The starting design was an 85-residue helical minibinder directed against an anti-sigma factor antagonist from Acidithiobacillus.

Target sequence: MSLDIQQEVCAGRLQIHLSGELDIYAAATLRESLQQIVSQHHEIEILLADVSEVDGAGLQVLVAAKNEALRQGVRLSLSDHSVAVVNALQLCRLDRFFGDPIVLTKEMP

Starting binder sequence: MKEIEKLIKELLKDFIEILKENGNKFPIEIAIEAYYNFPKKDPEIKKLFLEGGIEFLEAVLKYGKNVDKEEVEEYIKELKEKLKQ

Predicted starting complex, target first:
């Protein structure tokens, strides 16, 4: 199993912890989970610290989830970005689309 | 492999709907990088992603607002060249 998805409600906010590989093999499951989650919650935080690998399909799922959240007035944010996630977002110029702070400290070659 | 092909087509539909809704606000760079530049280990998956990228960029020509059409057409040429390899 390439991706583990764990949910926790904290103070009315849903926190989603992603661990592992955010890729084509995980995309169907994550897509279905996020569609349901956006329909059920008004504030969602996706925690990415343990995401070890990202491909284009994984990014597509996150973009679609953010777009749906924006359409429904749901607050969806990304936080605790791993190096793999930071590199993928910067490569695709997605930081402006999501709008969440990304801290770049010692991961620049 | 048919399950992965179906998923790639569904993801493409998602992106086309986002493009139709957001015209000039959608970061076209996502589609280019998603379909073109991320490494694909399986040649069959790589082929499916290249085909999806071409289809999405053709949708950008049709539905995109304030896009540099000559630049998009050049990307389409590049993806078609890679598809032949």
């Amino acid at each position: 199993m390439s991706l583990d998805i764990q949910q926790e409600v904290c103070a009315g906010r849903l926190q989603i912890h992603l661990s592992g590989e955010l890729d084509i093999y995980a995309a169907a499951t994550l897509r279905e989970s996020l569609q349901q989650i956006v329909s059920q919650h008004h504030e969602i935080e996706i925690l990415l610290a343990d995401v070890s690998e990202v491909d284009g399909a994984g990014l597509q799922v996150l973009v679609a989830a953010k777009n749906e959240a924006l359409r429904q007035g749901v607050r969806l944010s990304l936080s605790d970005h791993s190096v793999a996630v930071v590199n993928a977002l910067q490569l695709c110029r997605l930081d402006r689309f999501f709008g969440d702070p990304i801290v770049l400290t010692k991961e620049m070659p | 492999m048919k399950e992965i092909e179906k998923l790639i087509k569904e993801l493409l539909k998602d992106f086309i709907e986002i493009l139709k809704e957001n015209g000039n606000k959608f970061p076209i760079e996502i589609a280019i990088e998603a379909y073109y530049n991320f490494p694909k280990k399986d040649p069959e998956i790589k082929k499916l992603f290249l085909e999806g990228g071409i289809e999405f960029l053709e949708a950008v020509l049709k539905y995109g607002k304030n896009v540099d059409k000559e630049e998009v057409e050049e990307y389409i040429k590049e993806l078609k060249e890679k598809l032949k390899q």

All structures were predicted, and every statement about binding rests on a computed assessment of the interface rather than on measurement.

Helix 1 of the binder ran from target I24 and Y25, which met binder I4, to target V63, A64 and N67, which met binder I18. Along it, binder E10 and D14 formed salt bridges with target R31, and binder E21 with target R71. Helix 2 lay against target G56 and L91 through L94. In the following loop, binder F38 nestled among target residues including L59, A88 and L91, while helix 3 brought I45 and F49 against target I24, Y25 and A57.

The first design combined F15M and A34I, and it ranked better than the start. Binder A34 had touched only target G56, whereas isoleucine also reached L59 and Q60. Binder M15 kept the phenylalanine's contact with target Q60 but gave up V63. The larger, branched side chain at 34 plausibly filled spare room at the interface, although the two effects were not separated here. This design became the reference.

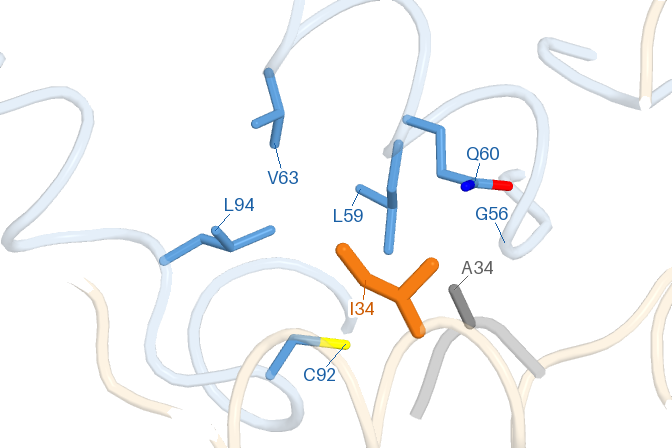
Binder A34I is shown with the old side chain in gray, the new one in orange, and target residues including G56, L59 and Q60 in blue. Here and below, any dashes link polar atoms that lie close in one sampled model; the text counts only contacts that most of the models share.

E10F was predicted to diminish binding relative to that reference. The new ring rested against target R31 but could not replace the glutamate's salt bridge, suggesting that a negative charge suited this arginine better than a nonpolar surface did. The binder kept E10.

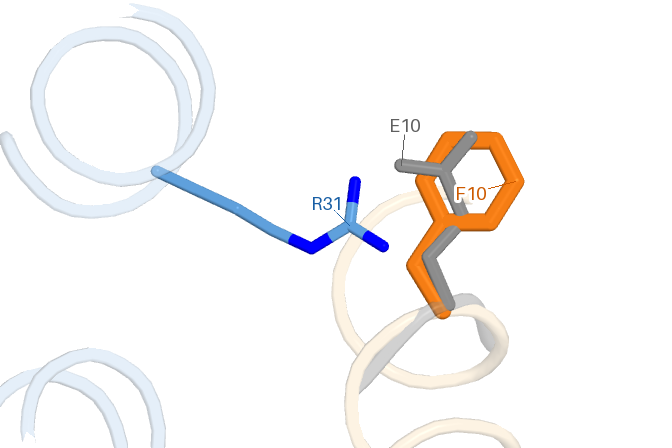
Binder E10F is shown beside target R31.

With M15H, the design was far less likely to bind, by the model. Methionine had lain against target Q60, but the histidine variant could not be placed reliably on the target, leaving no contacts to compare. A polar ring may have been poorly tolerated where nonpolar phenylalanine and methionine had both fitted. Methionine was retained.

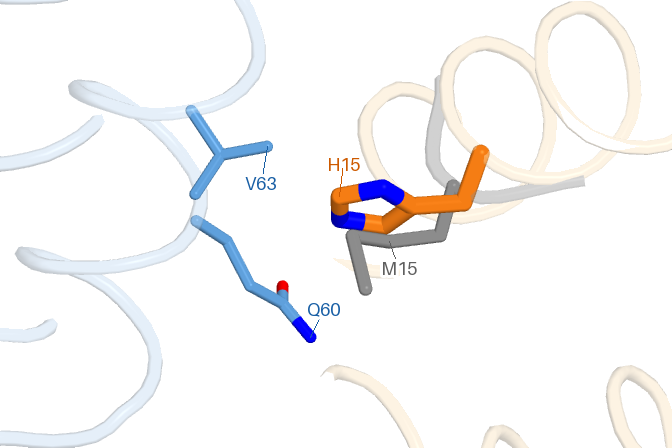
Binder M15H is shown with target Q60 and V63.

Predicted affinity increased with K40P. The lysine, in the loop after helix 2, had made no consistent contact with the target, whereas proline met target I24. Nearby, binder F38 gained a hydrogen bond from backbone to backbone with target G56, and binder K41 a salt bridge with target E53. Proline restricts backbone motion and may have held the loop in a shape that matched this surface. The mutation joined the reference.

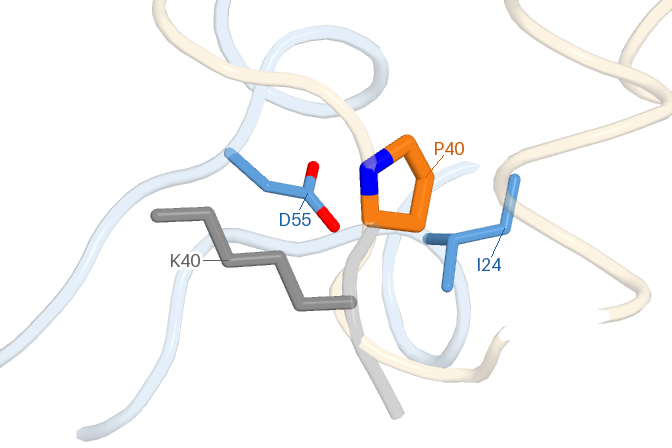
Binder K40P is shown next to target I24 and D55.

D14E, in helix 1, left predicted binding about the same and was not carried forward. Glutamate preserved the salt bridge with target R31 while losing the aspartate's contact with target A64. Either length of acidic side chain apparently served.

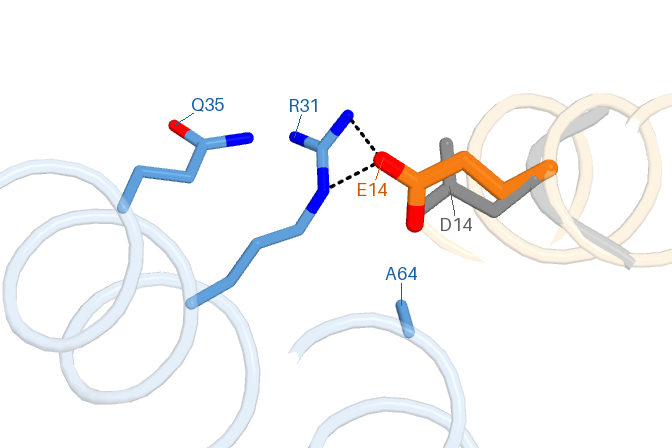
Binder D14E is shown among target R31, Q35 and A64.

A design carrying D14Y and N22T ranked worse than the reference. Binder Y14 still touched target A64 but had no salt bridge with R31. Binder T22 lacked the hydrogen bond that asparagine made to target N67 in the reference. Either lost polar interaction could have contributed, and neither mutation was kept.

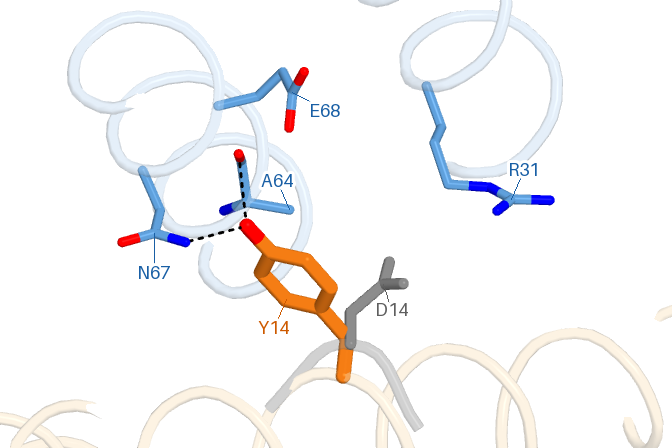
Binder D14Y is shown with target R31, A64, N67 and E68.

E33R, in helix 2, was predicted to boost binding. Glutamate had rested against target L91 and C92. Arginine kept the C92 contact, formed a hydrogen bond to the backbone of target L91 and lay alongside target R93. This brought like charges close together, but the hydrogen bond and added packing presumably outweighed the repulsion. The reference now carried F15M, A34I, K40P and E33R.

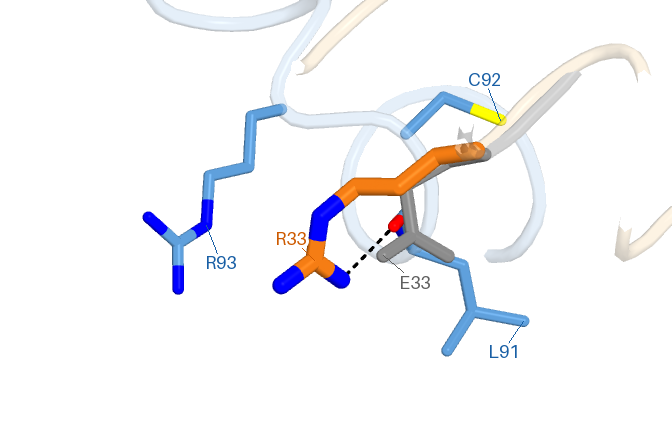
Binder E33R is shown against target L91, C92 and R93.

At the same position, R33F decreased predicted affinity. Phenylalanine maintained contact with target C92 and R93 and removed the pairing of like charges, but its ring could not donate a hydrogen bond to the target L91 backbone. That bond therefore seemed a likely source of the advantage of arginine, which stayed in place.

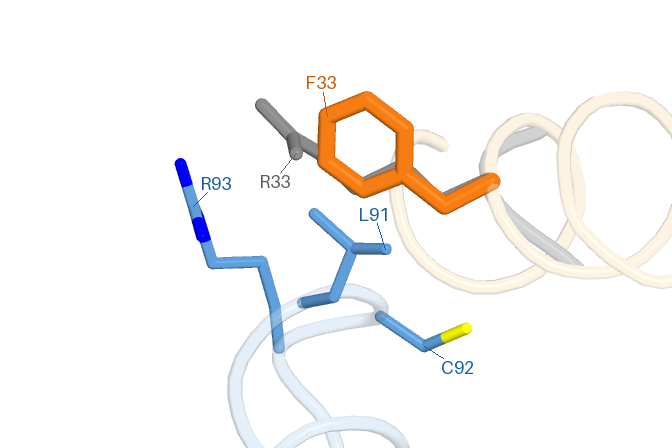
Binder R33F is shown with target L91, C92 and R93.

Together, I8Y and I45P ranked far worse than the reference. Binder I8 had only grazed target I24, and tyrosine made fuller contact with it. In helix 3, P45 kept the isoleucine's contact with target I24 but lost Y25, which gained a hydrogen bond from binder D42. Binder F49 also lost contact with target Q60. Added bulk at 8 or a proline in the helix could have disturbed the fit, and both mutations were discarded.

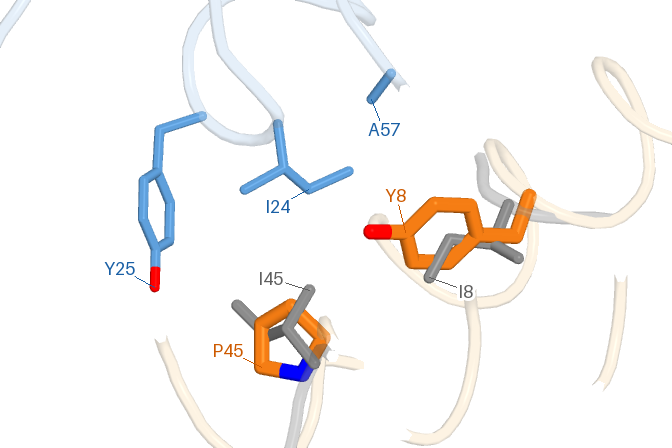
Binder I45P and I8Y are shown around target I24, Y25 and A57.

F26M made no appreciable difference to predicted affinity. The phenylalanine in helix 2 had touched target F97, whereas methionine found no lasting partner, and the hydrogen bond from binder N22 to target N67 also disappeared. These contacts appeared to contribute little. The reference was unchanged.

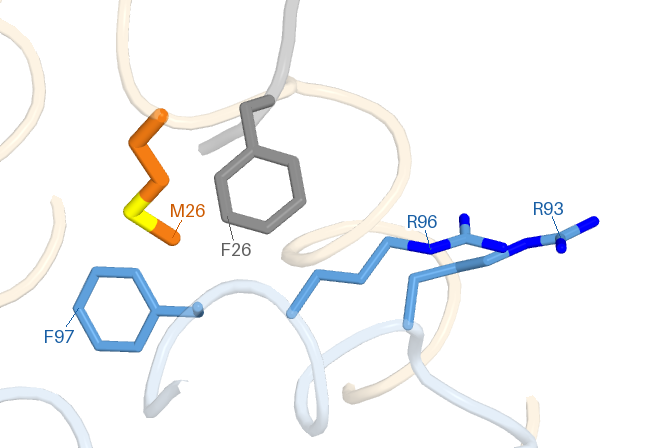
Binder F26M is shown near target R93, R96 and F97.

The L7A design was about as likely to bind as the reference, by the model. Leucine in helix 1 had covered target I24, A27 and A28, while alanine only brushed I24 and A28. New contacts from binder L11 to target V61 and from binder F49 to target A57 may have compensated. The mutation was not adopted.

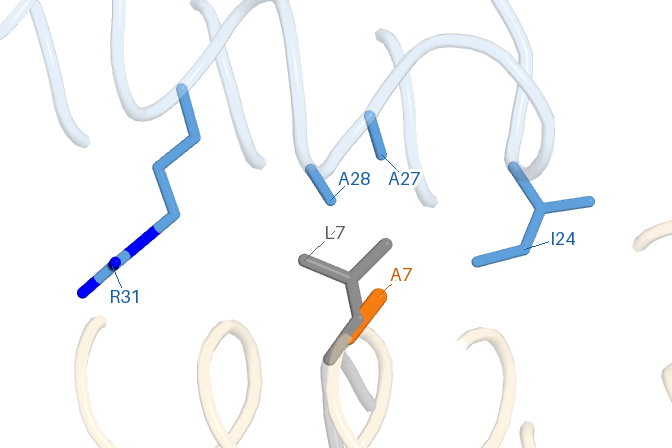
Binder L7A is shown with target I24, A27, A28 and R31.

I8Y on its own was predicted to diminish binding sharply. In place of the isoleucine's glancing contact with target I24, tyrosine pressed against both I24 and A57. However, binder F49 again lost target Q60, and binder N22 lost its hydrogen bond to target N67. The large ring may have crowded its neighbours out of position. I8Y was rejected, and its effect was sufficient to account for the earlier result with I45P, whose own contribution remained unknown.

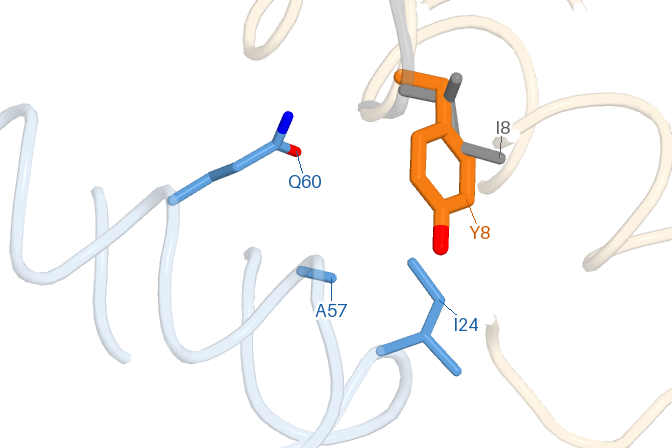
Binder I8Y is shown beside target I24, A57 and Q60.

When E17L was paired with P40Y, predicted affinity decreased. Leucine at binder position 17 gave up a salt bridge with target R71. Binder Y40 still touched target I24, and it added hydrogen bonds to target D55 and the backbone of G56 and A57. Yet interactions that had arrived with proline vanished: the backbone bond from binder F38 to target G56 and the salt bridge from binder K41 to target E53. The losses apparently outweighed the gains, though neither mutation could be singled out. The reference retained E17 and P40.

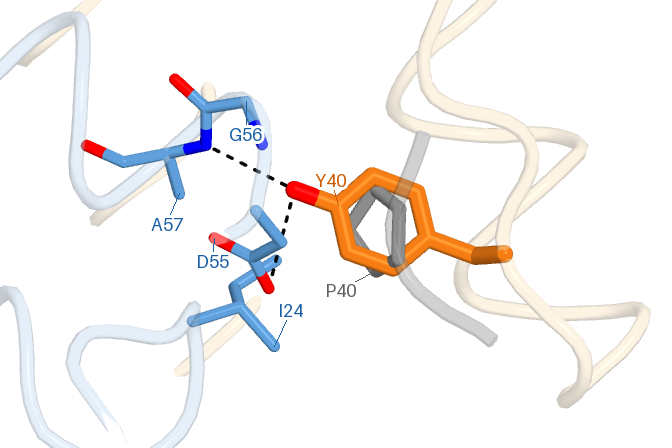
Binder P40Y is shown among target I24, D55, G56 and A57.

F49V, in helix 3, ranked worse and was dropped. The phenylalanine had reached target G56 and Q60, whereas valine made only marginal contact with target I24. Binder I34 also lost its contact with target L59. Valine was probably too short to fill the space that the ring had occupied.

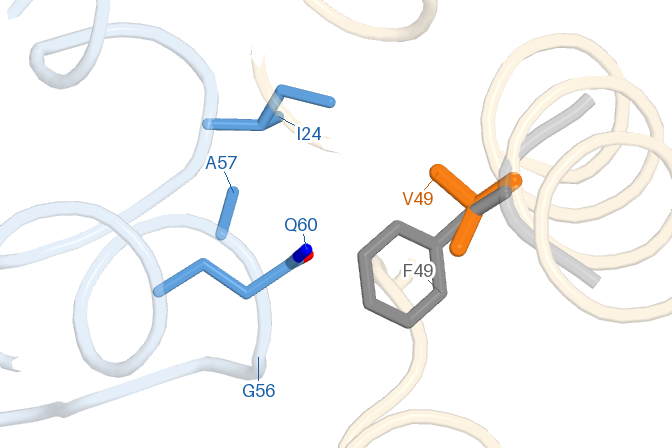
Binder F49V is shown with target I24, G56, A57 and Q60.

The reversion I34A made the design less likely to bind, by the model. Isoleucine had spanned target G56, L59, Q60, C92 and L94, while alanine scarcely reached G56 and C92, and binder F38 lost contact with target L59. This isolated one mutation of the original pair and supported the inference that nonpolar bulk at 34 was useful. Isoleucine was kept.

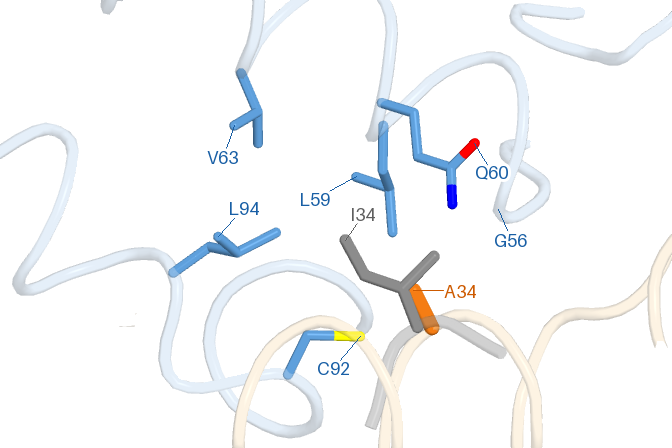
Binder I34A is shown facing target G56, L59, Q60, V63, C92 and L94.

N22Q ranked about level with the reference and was not retained. The longer amide lost the asparagine's hydrogen bond to target N67 and stayed only in light contact with it, another sign that this bond mattered little.

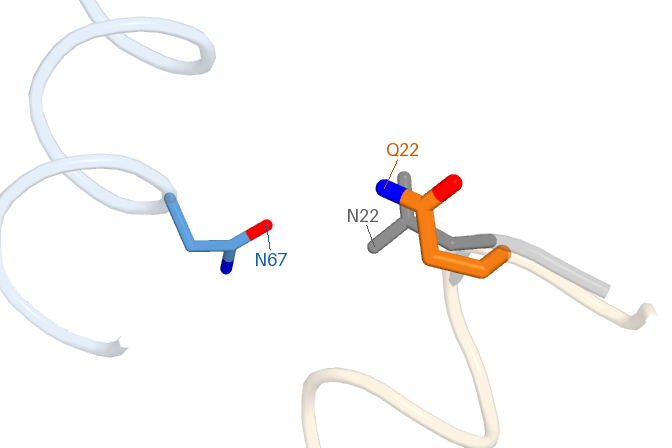
Binder N22Q is shown next to target N67.

The combination of I30Y and R33W in helix 2 was predicted to diminish binding. Binder Y30 touched target L94 and F97, as isoleucine had. Binder W33 remained against target C92 and R93 but lost the hydrogen bond to the L91 backbone. This resembled R33F, although a cost from the tyrosine could not be excluded. Neither mutation was carried forward.

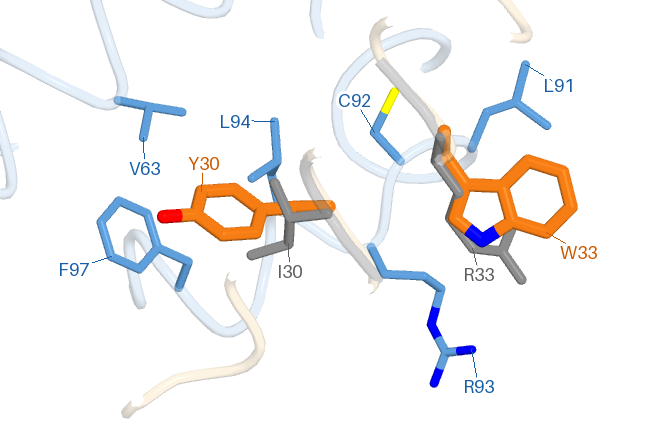
Binder I30Y and R33W are shown with target residues including L91, C92, R93, L94 and F97.

The best design overall carried F15M, E33R, A34I and K40P. It ranked far better than the starting design, and its interface was predicted with confidence.

Final binder sequence: MKEIEKLIKELLKDMIEILKENGNKFPIEIAIRIYYNFPPKDPEIKKLFLEGGIEFLEAVLKYGKNVDKEEVEEYIKELKEKLKQ

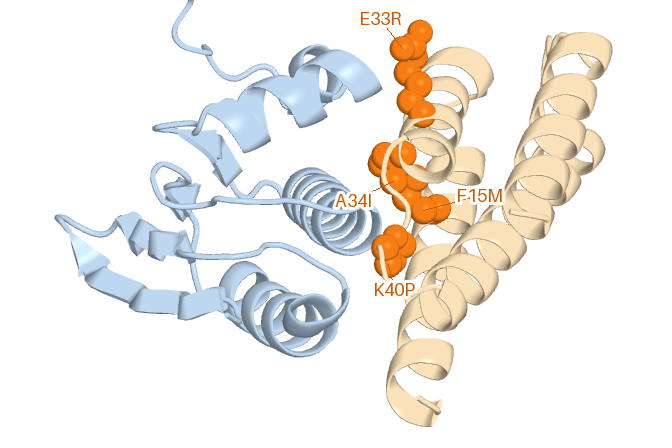
The final complex is shown with the target in pale blue, the binder in pale orange and the side chains that differ from the start as orange spheres.

Overall, the predictions favored a binder that covered the target surface around G56, L59 and Q60 with well-fitted nonpolar side chains: isoleucine rather than alanine at 34, and phenylalanine rather than valine at 49. Binder F38 made broad contact alongside them but was never varied. Proline was favored at binder position 40, apparently because it set the loop against target I24, E53 and G56. Position 15 accommodated methionine or phenylalanine, with no separate test of which was better. Around this core, the predictions favored arginine at binder position 33, able to hydrogen bond to the target L91 backbone, and an acidic residue facing target R31 at position 10 and probably also at 14. Binder positions 7, 22 and 26 tolerated the single substitutions tried.

The clearest things to avoid in the binder, by the model, were histidine at 15 and tyrosine at 8, followed by smaller side chains at 34 or 49 and aromatic rings that removed the polar interactions at 10 or 33. Extra contacts from a larger side chain did not ensure higher predicted affinity when established interactions nearby were lost.